# A nanobody against a bacterial response regulator

The target was a bacterial response regulator, or possibly one domain of it: MKTILIISKLTKNVELMADFLQKQGYNTIKAYSYKDLDKILIDPHFDIAFLDIAGYDKNIWDYCKKLKLLNKPFYVLSSCNNPKIKEESLTRGAKGVIVKPIVIKEFLAIIQSLLR

The starting nanobody had this sequence: QVQLVESGGGMVQPGGSLRLSCAASGFTVSDYNMSWVRRAPGKGPEWVSVITKNGGGTSYADSVEGRFTISRDNAKNTLYLQMNSLKPEDTALYYCARLRQTSDPSDKLYWGQGTQVTVSS

A model of the two together, with the target as the first chain:
């Protein structure tokens, strides 16, 4: 069973996404703070991550670099289609950027493609 | 059998240096992401540093960056942590770990018994 890491300051959104993914047959790990992320780095046993960057400071990009270093694929979730955010996300190792609101079919296709 | 044995801990004054070693057996160190984790008195485990398999990319926790250096010697199958400019807050039991590569249950985290580092005047 594959494990998905969800990173966001928005606790209600994390819970909704986790509930949805669990119904799809995935394990989920939730991270809200940098302390949560540091604890996860002790035993980083997830297969893919989704990172909603809203509410984090510039240090979030250092964590993206750590995910890339550990060969952990991840997508950035963004509230707008901003070319600067897309460029920086890809430079920091993201596989891509998903602009919210999330289209369910696109979201599942990405997960299935990366975890196959 | 996979085994990790840490050594090189001890008592040191603030500003001092120590080099920790982690002797690995039962696997090749360069085939795995390897890390150091520490546990301070009365606290939970804290990630310190990682060195990646093969190419040896490294990363550090903010609290130790610039002071600690993770490395490995593939000929000796040994992981190291060079600790410089030590502070009282670095006092902890230090463990090396062989990290899981996947979420597969057969892919296990391994760590040793740890080596104590005490920084006090």
């Amino acid at each position: 069973m594959k494990t998905i890491l969800i990173i966001s300051k928005l606790t209600k959104n994390v819970e909704l996404m986790a509930d949805f993914l669990q119904k799809q047959g995935y394990n989920t790990i939730k991270a809200y703070s940098y302390k949560d992320l540091d604890k996860i780095l002790i035993d980083p046993h997830f297969d893919i991550a989704f990172l909603d960057i809203a509410g984090y400071d510039k240090n979030i990009w250092d964590y993206c670099k750590k995910l890339k270093l550990l060969n952990k694929p991840f997508y950035v979730l963004s509230s707008c289609n901003n070319p600067k955010i897309k460029e920086e996300s890809l430079t920091r190792g993201a596989k891509g950027v998903i602009v919210k609101p999330i289209v369910i079919k696109e979201f599942l296709a990405i997960i299935q493609s990366l975890l196959r | 059998q996979v085994q990790l044995v840490e050594s090189g801990g001890g008592m040191v004054q603030p500003g001092g240096s120590l080099r920790l070693s982690c002797a690995a057996s039962g696997f090749t160190v360069s085939d795995y992401n390897m890390s150091w984790v520490r546990r301070a008195p009365g606290k939970g485990p804290e990630w310190v540093s990682v060195i990646t398999k093969n190419g040896g990319g490294t990363s550090y926790a903010d609290s130790v960056e610039g002071r600690f250096t993770i490395s490995r010697d593939n000929a000796k199958n040994t992981l190291y942590l060079q600790m410089n400019s030590l502070k009282p807050e670095d006092t902890a039991l230090y463990y090396c770990a062989r990290l899981r590569q996947t979420s597969d249950p057969s892919d296990k985290l391994y760590w040793g018994q740890g080596t104590q580092v005490t920084v006090s005047s």

Let's begin with the site. On its helical side, the target offered Leu41, Ile42, Lys66, Leu69 and Leu70 to the nanobody's framework and CDR2. Alongside ran a loop from Asp43 to Asp47, acidic at both ends, which faced CDR3. Numbering is sequential along each chain and follows no antibody scheme.

Every structure and binding outcome here was computed, and none was measured in an assay. In each round, a script made a mutation in the working design, meaning the best one so far, and the two were compared.

## The CDR2 edge and the Asp47 contact

The first round tried G57E, which was expected to hurt binding. Gly57 in CDR2 had only grazed the target's Leu69, and glutamate rested against it. However, the binder's Ser59 and Tyr60 lost their hydrogen bonds to target Lys66, and the binder's Asp62 came near the target's own Asp62. Those losses and the like charges probably outweighed the new packing.

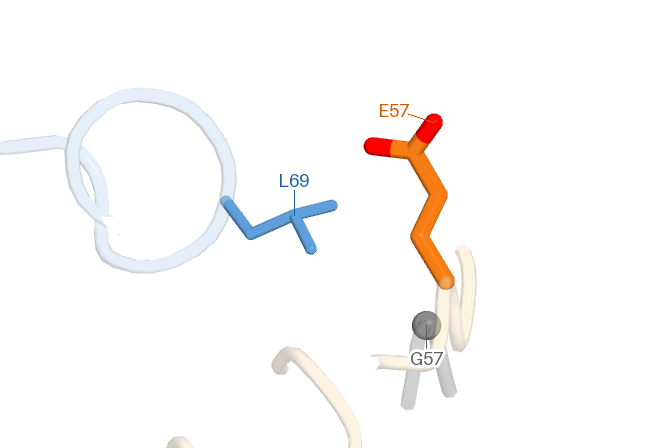
G57E beside target Leu69, with the old side chain in gray, the new one in orange and the target in blue. These views use one predicted model apiece and draw its polar contacts as dashes; the discussion ignores those that don't recur across predictions.

G57V, at the same position, was expected to hurt badly. Valine found no lasting partner. The binder's Trp47 let go of target Leu41, its Val50 shifted from Leu70 to Leu69, and its Ser59 again lost Lys66. Since both a charged and a hydrophobic replacement disturbed other contacts, glycine's backbone freedom may have mattered here. Gly57 stayed.

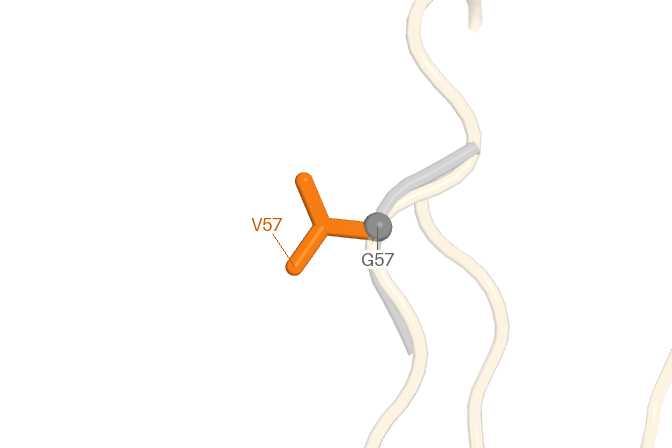
G57V, with the old binder laid onto the new pose and no target residue near enough to draw.

Round three brought S103N, and it was expected to hurt considerably. In CDR3, Ser103 had leaned on the target's His45 and hydrogen-bonded to Asp47 through both side chain and backbone. Asparagine kept the packing and a side-chain bond to Asp47, and added one to the His45 backbone. But the backbone bond to Asp47 went, as did binder Ser59's bond to Lys66. Perhaps the larger residue kept the loop from sitting as close.

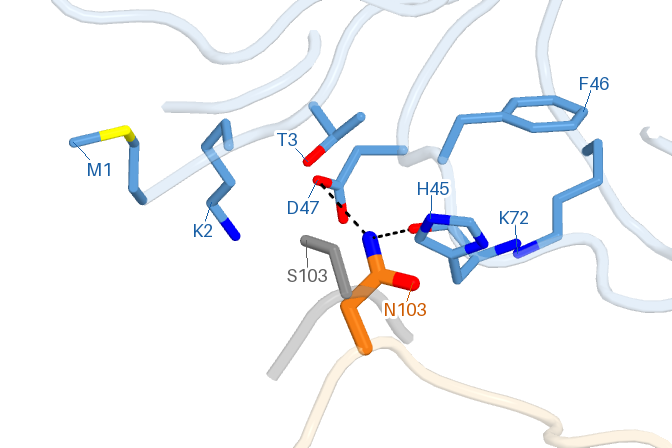
S103N among target residues including Thr3, His45, Phe46 and Asp47.

Next came S59Q, a mutation expected to hurt severely. Ser59 in CDR2 had hydrogen-bonded to the target's Lys66. With glutamine, the nanobody could not be placed reliably, so there were no new contacts to read. Glutamine can also accept a hydrogen bond, but its longer reach may not have suited the gap.

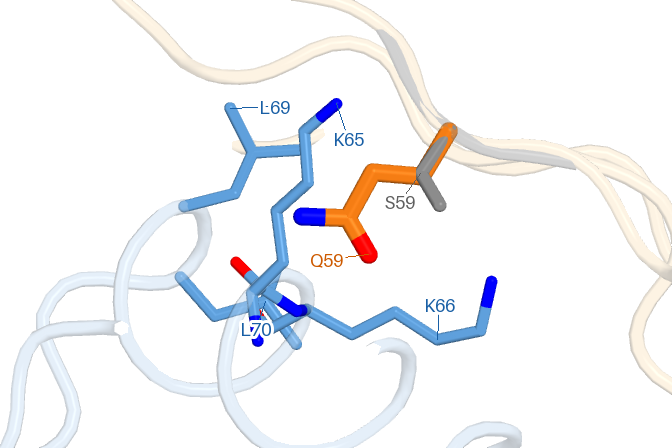
S59Q, with the variant laid onto the earlier pose near target Lys65, Lys66, Leu69 and Leu70.

## CDR3 along the target's loops

In round five, still on the starting sequence, R100T was expected to hurt a great deal. The binder's Arg100 had formed a salt bridge with target Asp43 while lying against His45. Threonine has neither the charge nor the length for that, which may be why the variant gave no dependable complex.

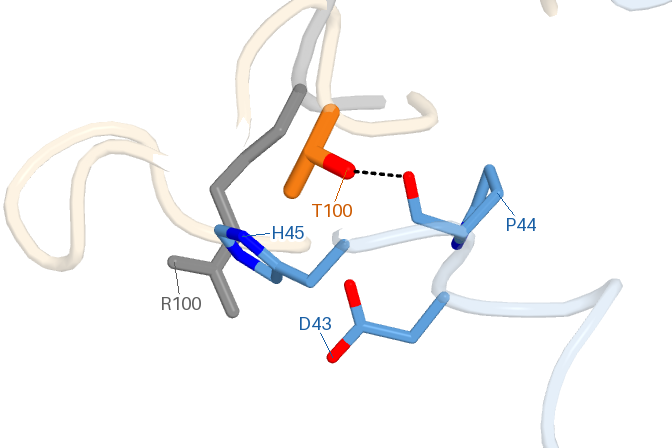
R100T with target Asp43, Pro44 and His45.

One position along, Q101Y was expected to hurt. Gln101 had merely brushed the target's Lys72. Tyrosine lay against target Asn71, hydrogen-bonded to its backbone, and bonded to Lys72 through its own backbone. Meanwhile, the binder's Val37 came away from Ile42 and its Ser59 from Lys66. The local gains apparently came at the expense of the fit elsewhere.

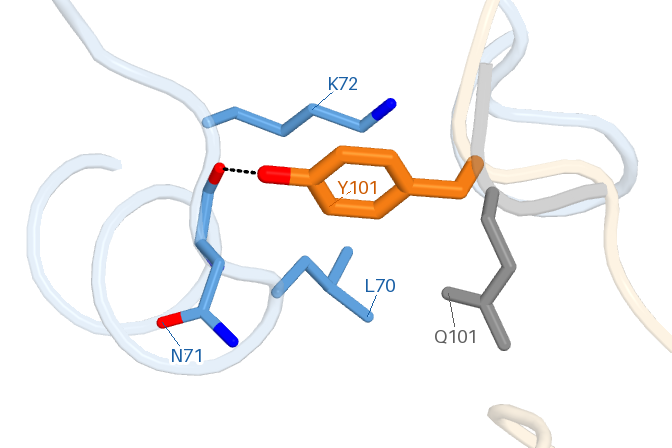
Q101Y with target Leu70, Asn71 and Lys72.

Then came T102L, expected to hurt substantially. The binder's Thr102 had made only glancing contact with target His45 and Asp47, yet leucine left the binding arrangement uncertain. Such faint contacts did not explain so large an effect.

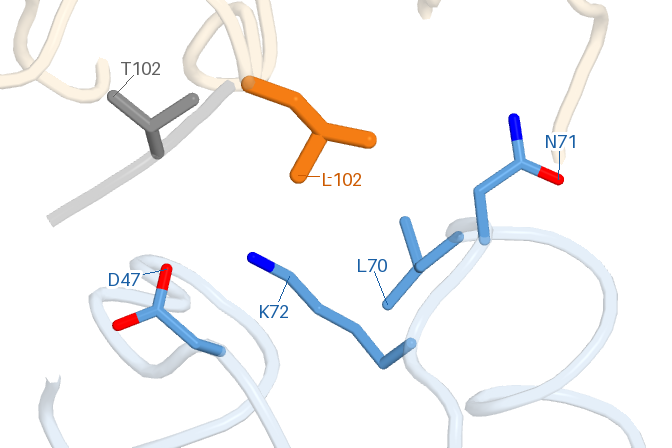
T102L near target Asp47, Leu70, Asn71 and Lys72.

Round eight tried R100Q, which was expected to hurt sharply. Glutamine is longer than threonine and can hydrogen-bond, but it cannot replace arginine's salt bridge to target Asp43. Again no trustworthy pose emerged, suggesting that polarity alone was insufficient. The starting sequence remained the working design.

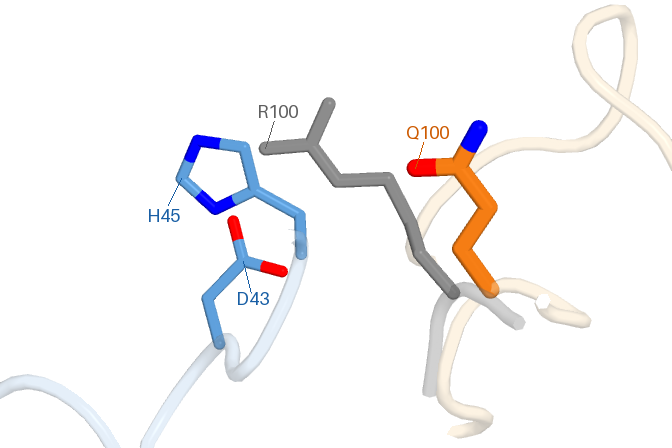
R100Q, with the variant laid onto the earlier pose beside target Asp43 and His45.

## The base and middle of CDR3

L109T, in round nine, was expected to help. Leucine had pressed a hydrocarbon side chain against the target's charged Asp43. Threonine kept that contact and added a hydrogen bond, plausibly because a hydroxyl is a better neighbor for a carboxylate.

The rest of CDR3 also engaged further: Arg100 met target Pro44, Gln101 bonded to the Asn71 backbone, and Ser103 settled against Phe46. In exchange, the binder's Val50 loosened from Leu70, and its Ser59 and Tyr60 lost their bonds to Lys66. Notice, then, that losing those bonds did not always mean a poorer design. Thr109 entered the working design.

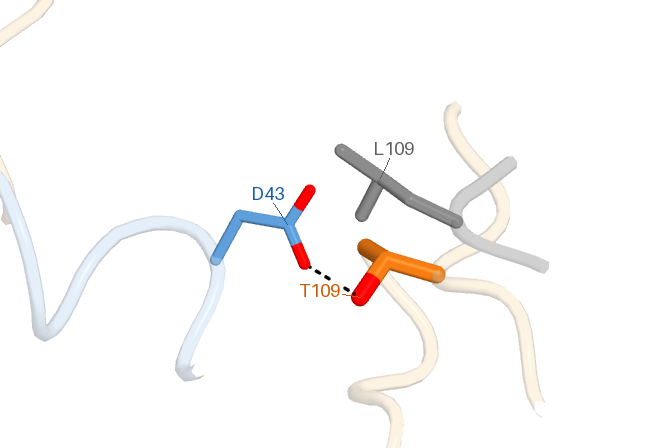
L109T beside target Asp43.

On that background, T102D was expected to hurt greatly. Thr102 had been skimming target Pro44, Phe46, Asp47 and Lys72, and aspartate yielded no reliable placement. Repulsion from Asp47 was conceivable, but uncharged leucine had also fared poorly here. A role for threonine in shaping CDR3 would fit both results.

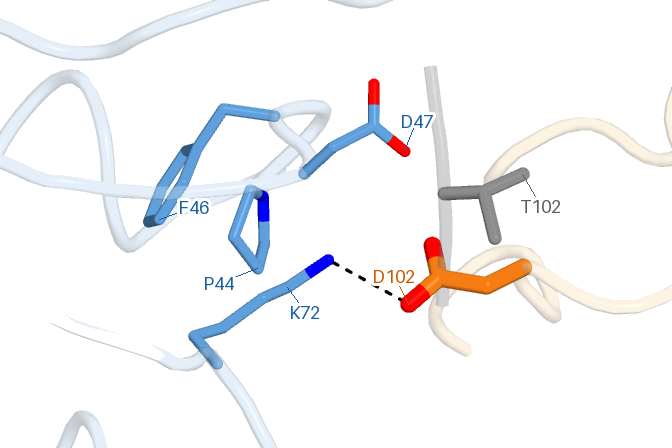
T102D near target Pro44, Phe46, Asp47 and Lys72.

Round eleven made Q101N, and this was expected to hurt heavily. By now Gln101 hydrogen-bonded to the backbones of target Leu70 and Asn71, and through its own backbone to Lys72. Asparagine, a carbon shorter, held no stable contact. The binder's Arg100 also lost Pro44, and its Ser103 lost the bonds it had been making to target Thr3. The disturbance seemed to spread along the loop, and Gln101 was kept.

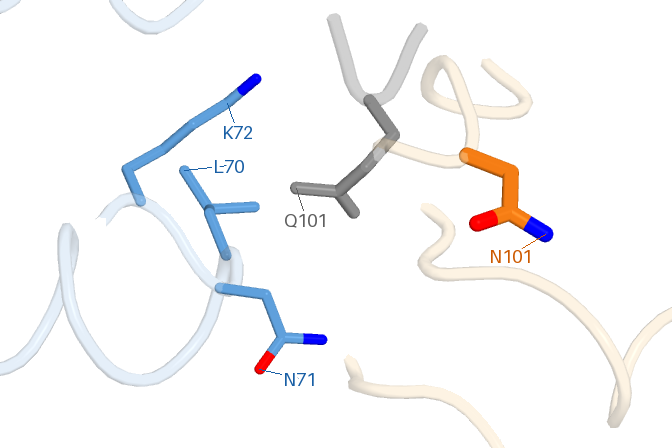
Q101N with target Leu70, Asn71 and Lys72.

D104S was expected to make little difference. Neither aspartate nor serine at this CDR3 position touched the target consistently. The binder's Gln101 did lose its bonds to the Leu70 and Asn71 backbones, which suggests those particular bonds were worth little. The working design kept Asp104.

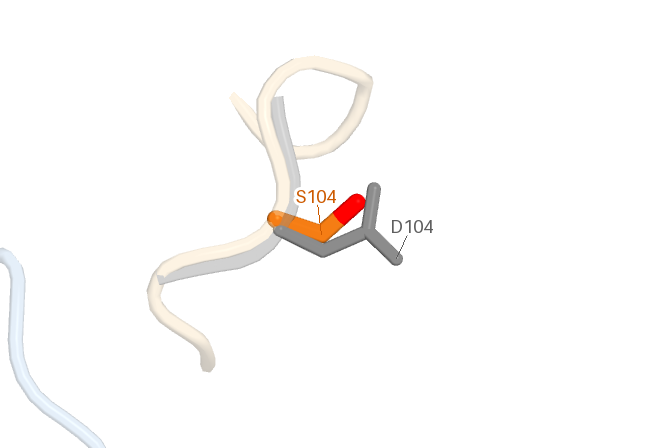
D104S, with no target residue close enough to draw.

## The helical patch and the acidic loop

Round thirteen introduced V50F, which was expected to help. Val50 in CDR2 had scarcely reached the target's Leu70, whereas phenylalanine spread across Lys66, Leu69 and Leu70. Leucines and the hydrocarbon stem of a lysine make a good surface for an aromatic ring, so it likely filled space that valine had left open.

Nearby, the binder's Trp47 gained contact with target Asp38, and its Ser59 recovered the bond to Lys66, although Gln101 lost its bond to Asn71. Phe50 was carried forward alongside Thr109.

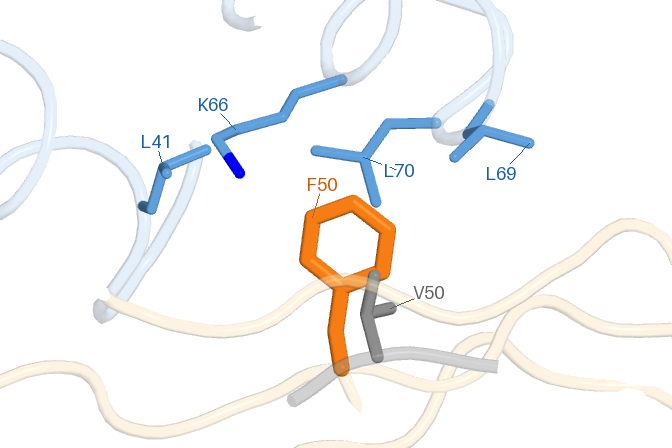
V50F with target Leu41, Lys66, Leu69 and Leu70.

The next mutation, R100H, was expected to hurt badly. Arginine had combined its salt bridge to target Asp43 with packing against Pro44 and His45 and a hydrogen bond to His45. Histidine preserved the packing and bonded to the Pro44 backbone, but gave up the salt bridge and the His45 bond. Binder Trp47 also lost Asp38. Being shorter and mostly neutral, histidine was probably a poor partner for Asp43.

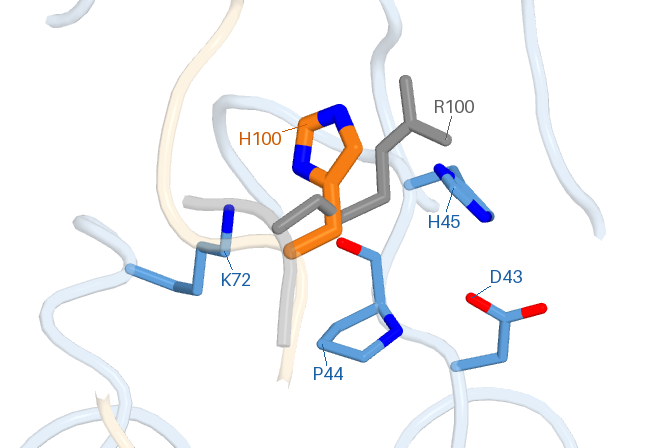
R100H with target Asp43, Pro44, His45 and Lys72.

T109L restored the original residue in round fifteen and was expected to hurt considerably. The hydrogen bond to target Asp43 gave way to simple packing, with no other contact changing. This supported the idea that the hydroxyl itself mattered, now with Phe50 present too.

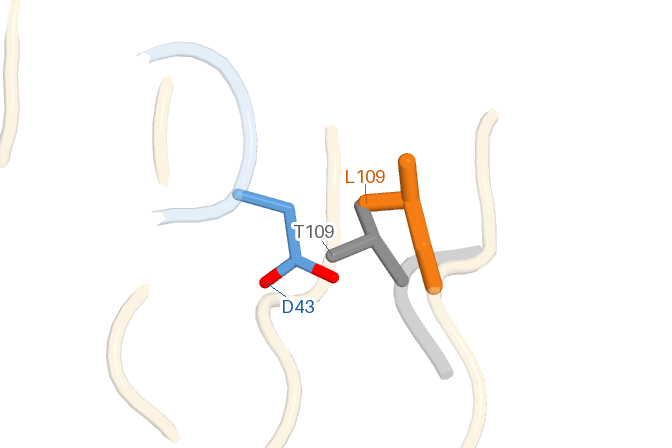
T109L beside target Asp43, with the old binder laid onto the new pose.

S103R followed and was expected to hurt. The binder's Ser103 had sat in a web of hydrogen bonds to target Thr3, His45 and Asp47, tucked against His45 and Phe46. Arginine lost all of this and brought its positive charge near target Lys2. As with asparagine, the spot seemed to prefer something smaller.

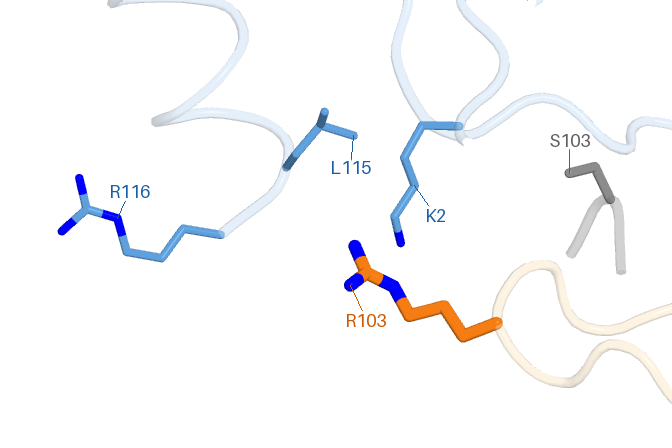
S103R near target Lys2, Leu115 and Arg116, with the old binder laid onto the new pose.

In round seventeen, R100K was expected to hurt severely. Lysine kept the positive charge, yet no convincing complex formed in the prediction. Charge alone therefore seemed inadequate. Arginine's flat, far-reaching guanidinium group may have been what let it engage target Asp43 and His45 together.

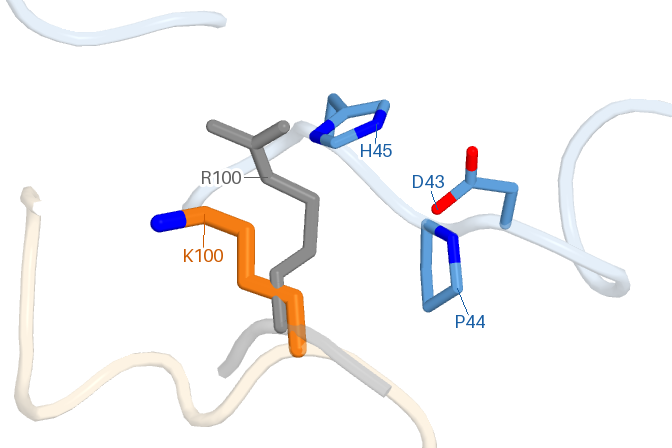
R100K with target Asp43, Pro44 and His45.

T52L, in CDR2, was expected to hurt a great deal. Both threonine and leucine rested on the target's Leu69, so the extra bulk gained no new partner. The binder's Trp47 lost Asp38 and its Ser59 lost Lys66, hinting that leucine nudged this face out of position. Thr52 stayed.

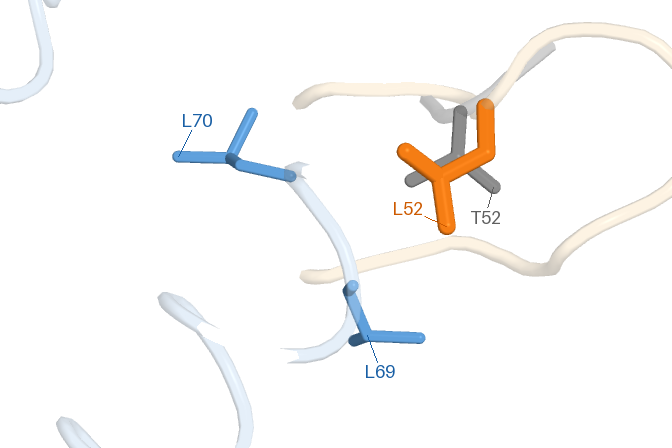
T52L beside target Leu69 and Leu70.

## The whole interface

The best design overall carried V50F+L109T, a pair expected to help binding greatly relative to the start, and its interface was predicted with confidence.

Its sequence was: QVQLVESGGGMVQPGGSLRLSCAASGFTVSDYNMSWVRRAPGKGPEWVSFITKNGGGTSYADSVEGRFTISRDNAKNTLYLQMNSLKPEDTALYYCARLRQTSDPSDKTYWGQGTQVTVSS

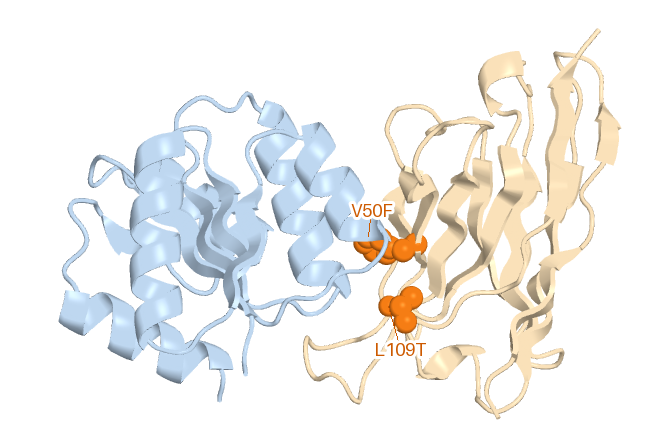
The final complex, with the target in pale blue, the binder in pale orange and the V50F+L109T side chains as orange spheres.

So what did this target want from a binder? On the helices, the predictions favored hydrophobic cover, with an aromatic ring at binder position 50 spanning target Lys66, Leu69 and Leu70. The binder's Asn33 and Thr52 flanked that patch, and its Ser59 and the backbone of Tyr60 bonded to Lys66. Framework residues Val37, Pro45, Trp47 and Trp111 gathered around target Ile42, though no mutation tested them.

On the acidic loop, the predictions favored precise polar partners. Target Asp43 was best served by arginine at binder position 100 and threonine's hydroxyl at 109. A small serine at 103 suited target Thr3, His45 and Asp47, while glutamine at 101 held a backbone bond to Lys72.

They argued against swapping the binder's Arg100, even for lysine, against leucine at 109, and against larger side chains at 52, 57, 59 and 103. They also favored leaving Gly57 and Thr102 alone, although both hardly met the target. Added bulk was expected to help only at position 50, where a hydrophobic surface lay within reach.